A phenylalanine in a loop, with two more close by in the sequence, marks the binding site on this target, a DUF3349 domain-containing protein from a Gammaproteobacteria bacterium.

Target sequence: MSNTQNSELERRVDEVLFYIWDPFGFKGEPFARTEYRNYVEEVLNCLQDAKSANELTALLIDIVENRMGLVFSPEKSQTVGKLLFRHKKTIESET

Starting minibinder, 92 residues: SKRRKKFKKRASNLLKRLADMKDELVPGDPELDELFEELEEIVDEMENPDLSEDEVDEIYDEFQEGFKEFMKVLKKVARKKRKKKKKKKKNQ

This is the structural model for those sequences.
């Protein structure tokens, strides 16, 4: 994956975590735009090495349950994991 | 119990995150500081190793309700502080 492809995937990860995953409910709050950025690098690294969406789902569930301590839908984390994996595959298909 | 230690650890991790949010977004707000202290007290209740699993669940539910109130107030205060910042900048 090229540096341009990595930069685009990182941008998509940052957007998906804030606007779609959003376990704290911040997506309507511009002041909180950066509150998930601590996880972007870790999610990106997992995503670059992932062979399936399941690895992303497991990471997202671990972050929300164990690091944030939140009650949050595992189904939502699965949906987000699948979305992130699809973004990776879409970017990889762009030559 | 395993459940008590698990929920206490999760609640403690969430408190750490809320402290960082409060200090970053709305430092020194007395309403949020009071709500945060209330959440700390709830987590301290989980220190009791003699709690039944039903009691652990009740305390964790109380923590989750307090967390929801904290987030509601955080958003309200942060929006208000953002409006004050805009007004000061305009008046310069």
């Amino acid at each position: 994956m090229s540096n341009t492809q990595n930069s685009e995937l990182e941008r998509r990860v940052d957007e998906v975590l804030f606007y779609i995953w959003d376990p704290f409910g911040f997506k309507g709050e511009p002041f909180a735009r950066t509150e998930y950025r601590n996880y972007v690098e870790e999610v990106l690294n997992c995503l670059q090495d992932a062979k399936s969406a399941n690895e992303l789902t497991a990471l997202l569930i671990d972050i929300v349950e164990n690091r944030m301590g939140l009650v949050f839908s595992p189904e939502k984390s699965q949906t987000v994991g699948k979305l992130l994996f699809r973004h990776k595959k879409t970017i990889e298909s762009e030559t | 119990s395993k459940r008590r230690k698990k929920f206490k650890k999760r609640a403690s991790n969430l408190l750490k995150r809320l402290a960082d949010m409060k200090d970053e977004l709305v430092p020194g707000d007395p309403e949020l500081d009071e709500l945060f202290e209330e959440l700390e007290e709830i987590v301290d209740e989980m220190e009791n190793p003699d709690l039944s699993e039903d009691e652990v669940d009740e305390i964790y539910d109380e923590f989750q309700e307090g967390f929801k109130e904290f987030m509601k107030v955080l958003k309200k205060v942060a929006r208000k502080k953002r409006k004050k910042k805009k007004k000061k900048k305009k008046n310069q």

All structures and outcomes here are computed, with each change judged from a predicted interface and nothing measured.

The binder lays helices 1 and 3 across target Phe24, Phe26 and Phe31, and also reaches the target stretch from Glu65 to Leu70. Each trial alters the parent, meaning the best design so far. Residues belong to the binder unless marked as the target's.

## Trial 1: Asn13Gly

How does Asn13Gly look for binding?

Result: Poor; predicted binding deteriorates, and the parent stays. Asn13, on helix 1, hydrogen-bonds to the backbone of target Asn66, whereas glycine makes no lasting contact. Tyr60 and Gln64 gain bonds to the backbone of target Gly69, but Leu14 stops touching that residue. Glycine's flexibility may also unsettle the helix.

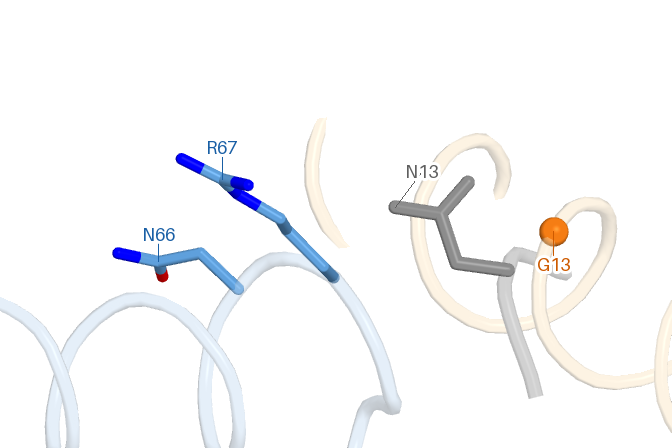
Asn13Gly beside target Asn66 and Arg67, with the old side chain gray, the new residue orange and target residues blue. Throughout, dashed lines are the polar contacts of just the one model drawn; only those that persist from model to model count as bonds in the text.

## Trial 2: Gln64Phe

How does Gln64Phe alter the interaction with the target?

Result: The modelled interaction is diminished. Gln64, on helix 3, only grazes target Gly69 and Val71. Phenylalanine rests against that valine, but Leu14 loses target Gly69 and Lys75 loses target Glu29, so the added packing may cost more than it brings.

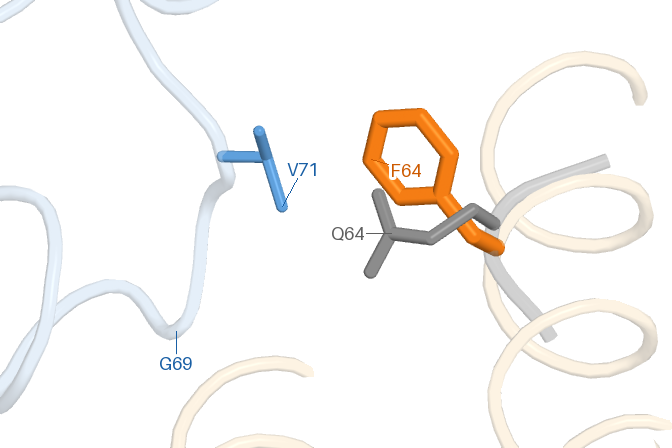
Gln64Phe with target Gly69 and Val71.

## Trial 3: Ala78Phe

Does Ala78Phe damage binding?

Result: It does; predicted binding suffers badly. Both side chains meet target Phe31 from helix 3. With the larger one, Leu14 loses target Met68 and Gly69, and Met71 loses target Phe24. Although other contacts form, the ring may wedge the binder out of its close fit.

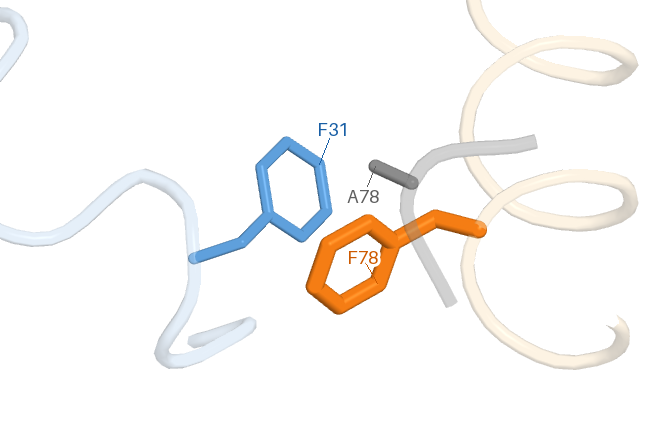
Ala78Phe with target Phe31.

## Trial 4: Lys68Glu

Could Lys68Glu give the binder a tighter hold?

Result: No, the predicted hold stays similar, and the change is not kept. Neither side chain at this helix 3 position keeps contact with the target, which probably explains why reversing the charge matters so little.

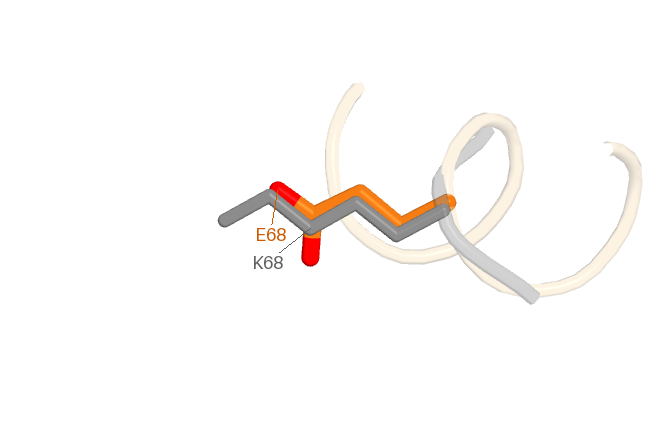
Lys68Glu, with no target residue near enough to draw.

## Trial 5: Glu24Val

Which word describes the binding consequence of Glu24Val?

Result: Decline, predicted to be steep. Glu24, on helix 1, lies near the similarly charged target Glu35, while valine makes no steady contact. Removing a repulsion would ordinarily help, so the contacts do not explain this outcome.

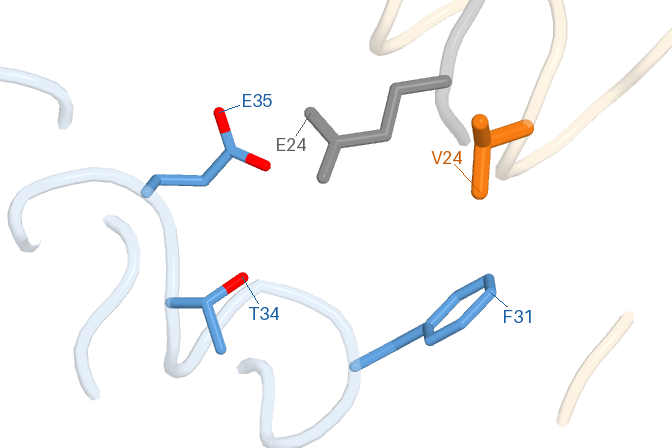
Glu24Val with target Phe31, Thr34 and Glu35.

## Trial 6: Glu24Ile

Does Glu24Ile retain, exceed or fall short of the parent's binding?

Result: It is predicted to fall far short. The binder cannot be placed reliably, leaving no new contacts to read. Isoleucine and valine are both hydrophobic and beta-branched, which may suit this helical position poorly.

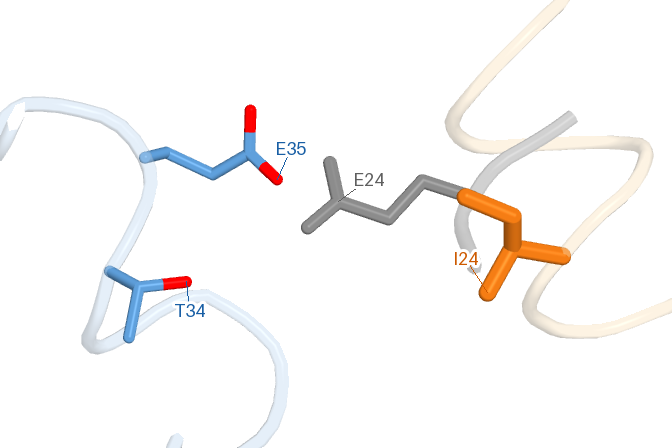
Glu24Ile with target Thr34 and Glu35.

## Trial 7: Met71Phe

How does Met71Phe look for binding?

Result: Very poor; predicted binding deteriorates sharply. Met71, on helix 3, lies against target Phe24 and Phe26. A rigid ring may not fit where flexible methionine does, though the variant's placement is too uncertain to confirm this.

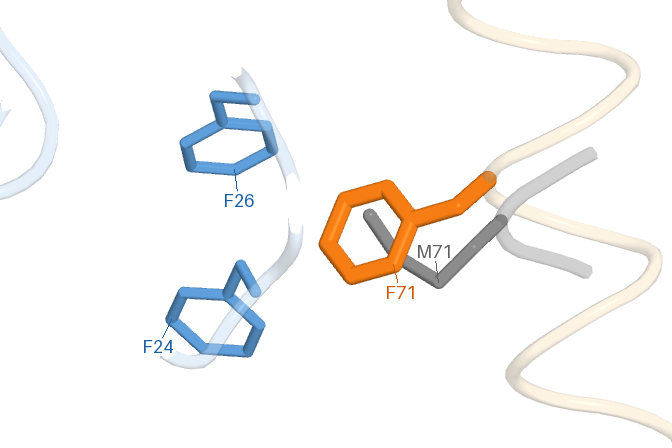
Met71Phe with target Phe24 and Phe26.

## Trial 8: Leu74Glu

How does Leu74Glu alter the interaction?

Result: The computed interaction is greatly diminished. Leu74, on helix 3, touches target Phe26, and glutamate gives up that contact, plausibly because burying a charge against the ring is costly. The binder shifts, gaining contacts along helix 3 but breaking the links from Arg10 and Asn13 to target Glu65 and Asn66.

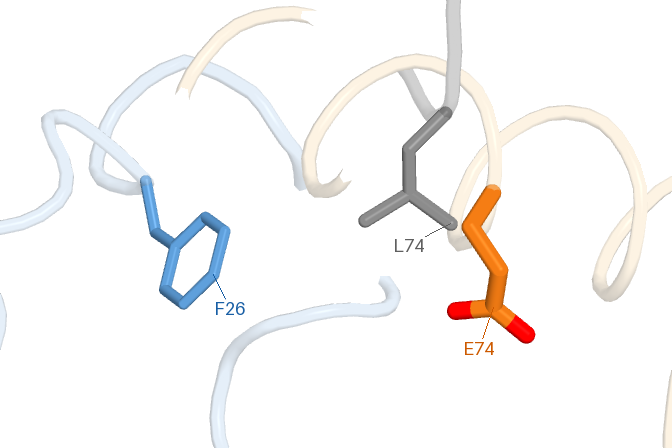
Leu74Glu with target Phe26.

## Trial 9: Leu25Tyr

Does Leu25Tyr damage binding?

Result: It doesn't; predicted binding improves, and this variant becomes the parent. Leu25, on helix 1, touches only target Phe31. Tyrosine keeps that contact, reaches target Ala32 and Glu35, and hydrogen-bonds to the glutamate. A ring tipped with a hydroxyl seems well matched to a spot where nonpolar surface meets an acid. Met21, Leu74 and Lys75 also gain contacts.

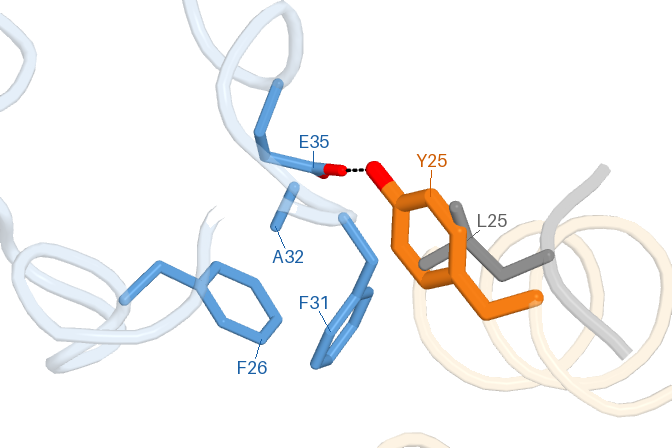
Leu25Tyr with target Phe26, Phe31, Ala32 and Glu35.

## Trial 10: Arg82Leu

Could Arg82Leu tighten the binder's hold?

Result: No, the modelled hold stays similar, and the parent stands. Arg82, on helix 3, leans on target Phe31 in the parent. Leucine does not, and Leu74 also loses that ring, suggesting that both contacts are dispensable.

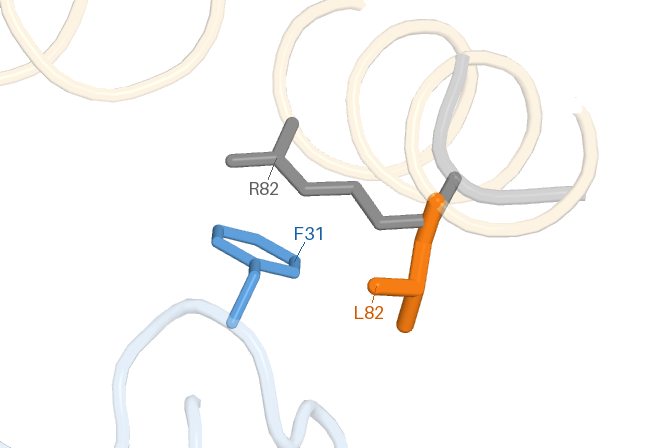
Arg82Leu with target Phe31.

## Trial 11: Met21Thr

What does Met21Thr mean for binding?

Result: Decline, and a large one in the prediction. Met21 reaches from helix 1 to target Phe24, Phe26 and Glu35. Threonine hydrogen-bonds to the glutamate but leaves both rings, and Leu74 loses target Phe26 too. A short polar side chain apparently cannot replace this central hydrophobic packing.

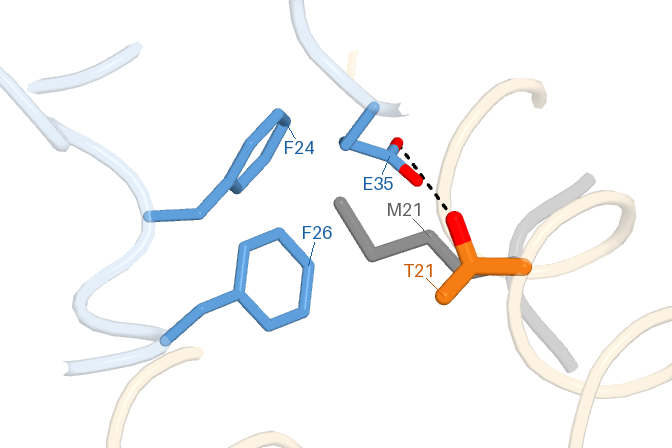
Met21Thr with target Phe24, Phe26 and Glu35.

## Trial 12: Met46Gln

Does Met46Gln retain, exceed or fall short of the parent's binding?

Result: It is predicted to retain it, and is not carried forward. Position 46 lies on helix 2, and neither residue there engages the target, consistent with the neutral outcome.

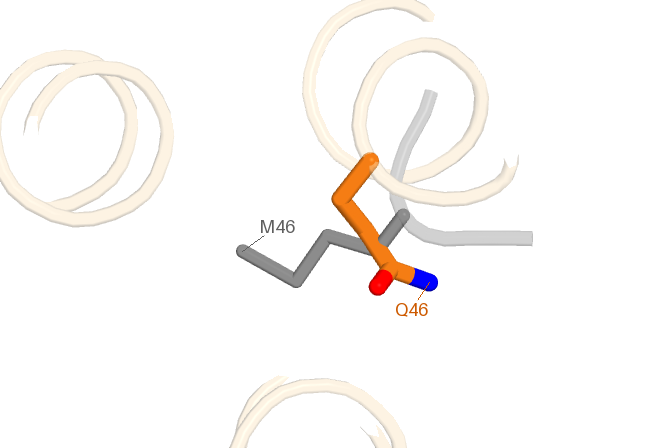
Met46Gln, with no target residue close enough to show.

## Trial 13: Arg17Phe

How does Arg17Phe look for binding?

Result: Very poor; computed binding deteriorates greatly. Arg17, on helix 1, lies along target Phe24, Tyr39 and Met68, forms a salt bridge with target Glu35, and hydrogen-bonds to that glutamate's backbone and to the tyrosine. Phenylalanine touches target Phe24 and Phe26 but makes no polar bonds. Met21 and Met71 both lose target Phe24, so the new ring may crowd them out.

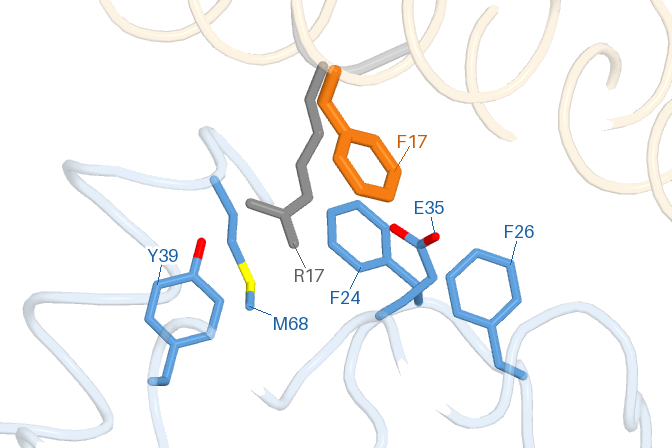
Arg17Phe with target Phe24, Phe26, Glu35, Tyr39 and Met68.

## Trial 14: Lys75Tyr

How does Lys75Tyr alter the interaction?

Result: The predicted interaction is diminished. Lys75, on helix 3, hydrogen-bonds to the backbone of target Phe24 and Gly25 and rests against target Phe26 and Glu29. With tyrosine the binder docks differently, and the ring meets target Phe24, Arg67 and Met68 while bonding to target Tyr39. Lysine's grip on the loop may help set the orientation.

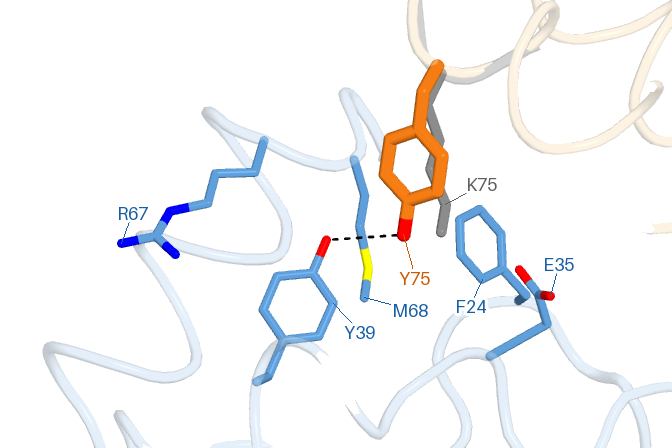
Lys75Tyr, with the old binder overlaid on the new pose, beside target Phe24, Glu35, Tyr39, Arg67 and Met68.

## Trial 15: Leu14Phe

Does Leu14Phe damage binding?

Result: It does; modelled binding suffers heavily. Leu14, on helix 1, nestles against target Phe24 and Leu70, and its backbone hydrogen-bonds to that of target Met68. Phenylalanine touches all three, but the bond disappears and Arg17 loses target Phe24. The extra bulk may hold the backbones apart.

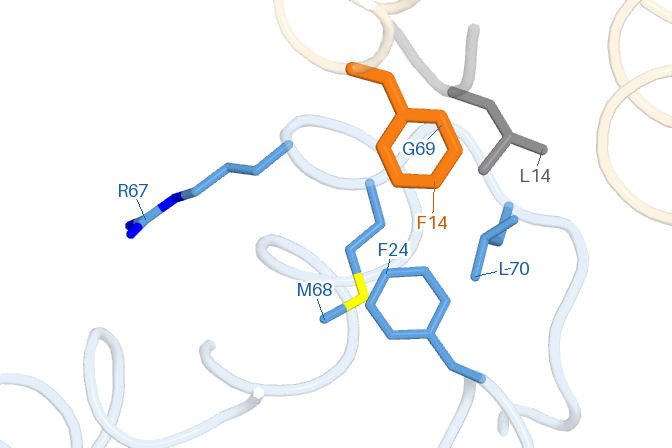
Leu14Phe with target Phe24, Arg67, Met68, Gly69 and Leu70.

## Trial 16: Arg17Asn

Could Arg17Asn give the binder a tighter hold?

Result: Yes, a tighter hold is predicted, and this becomes the parent. Asparagine gives up arginine's links to target Glu35, Tyr39 and Met68, but still touches target Phe24 and hydrogen-bonds to the backbone of target Arg67. Unlike phenylalanine, it leaves Met21 against target Phe24. A compact polar fit may therefore matter more here than the salt bridge.

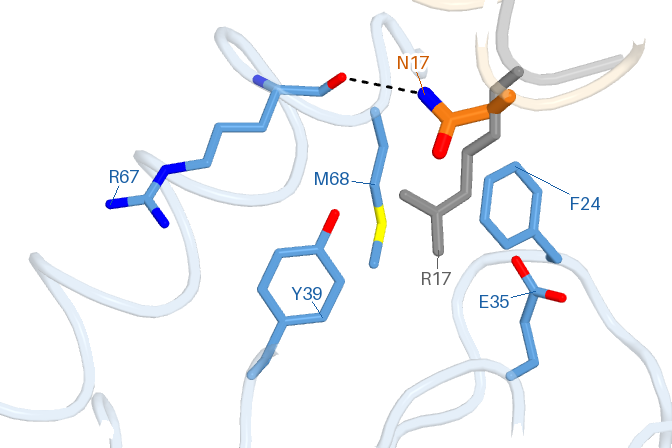
Arg17Asn with target Phe24, Glu35, Tyr39, Arg67 and Met68.

## Trial 17: Asn13Asp

What is the binding consequence of Asn13Asp?

Result: None to speak of in the prediction, so the parent stays. Aspartate loses the bond to the backbone of target Asn66 and only brushes that stretch. Meanwhile Asn17 gains a bond to the backbone of target Met68, and Leu74 and Lys75 reach target Phe31. These gains may compensate, or glycine's earlier cost may have come from something besides the lost bond.

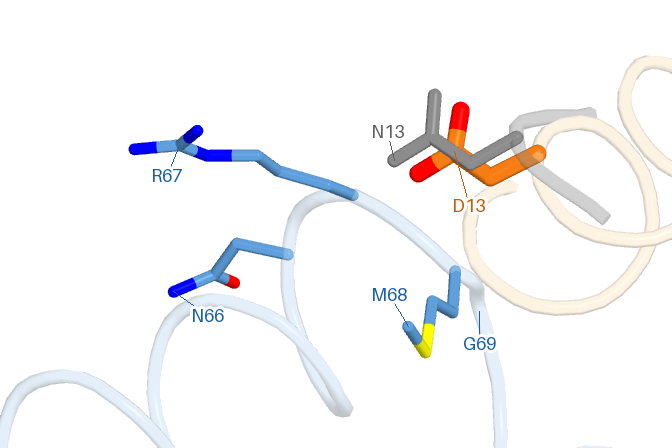
Asn13Asp with target Asn66, Arg67, Met68 and Gly69.

## Trial 18: Ala78Ile

Does Ala78Ile retain, exceed or fall short of the parent's binding?

Result: Its predicted binding falls far short. Isoleucine touches target Phe31 just as alanine does, so the contacts alone offer no explanation. Together with Ala78Phe, the outcome suggests there is room only for a small side chain.

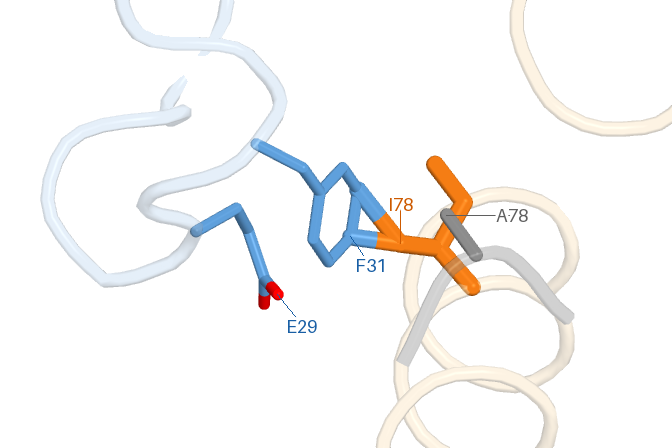
Ala78Ile with target Glu29 and Phe31.

## What the target wants

The best design is Leu25Tyr + Arg17Asn, which has a confidently modelled interface and is predicted to bind far better than the start.

Final sequence: SKRRKKFKKRASNLLKNLADMKDEYVPGDPELDELFEELEEIVDEMENPDLSEDEVDEIYDEFQEGFKEFMKVLKKVARKKRKKKKKKKKNQ

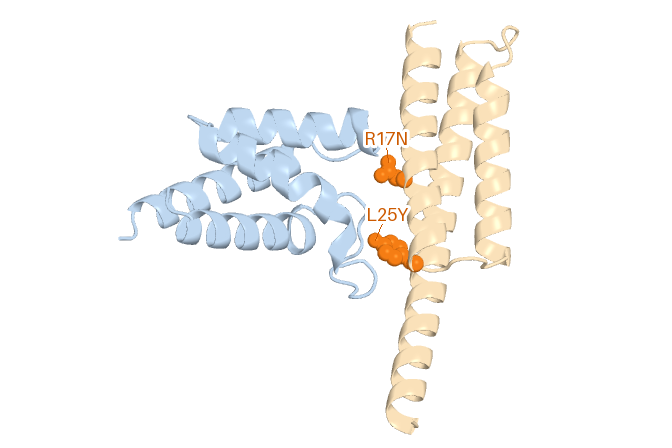
The final complex, with the target pale blue, the binder pale orange and the side chains of Leu25Tyr + Arg17Asn as orange spheres.

The predictions favor covering target Phe24 and Phe26 with nonaromatic hydrophobic side chains: leucine at 14 and 74, and methionine at 21 and 71. Against target Phe31 they favor a small alanine at 78 and a tyrosine at 25, which also bonds to target Glu35. Around this core they favor polar groups that reach the target's backbone, namely asparagine at 17 and lysine at 75. Position 13 accepts asparagine or aspartate, while 46, 68 and 82 tolerate the changes tried.

The predictions disfavor phenylalanine at 14, 17, 64 or 71, tyrosine at 75, bulk at 78, glycine at 13, and short polar or charged replacements in the core, such as threonine at 21 or glutamate at 74. They also favor keeping Glu24 over valine or isoleucine, despite the like charge nearby. Although the site is rich in rings, the only added ring predicted to help is Tyr25, which preserves the existing packing and adds a hydrogen bond.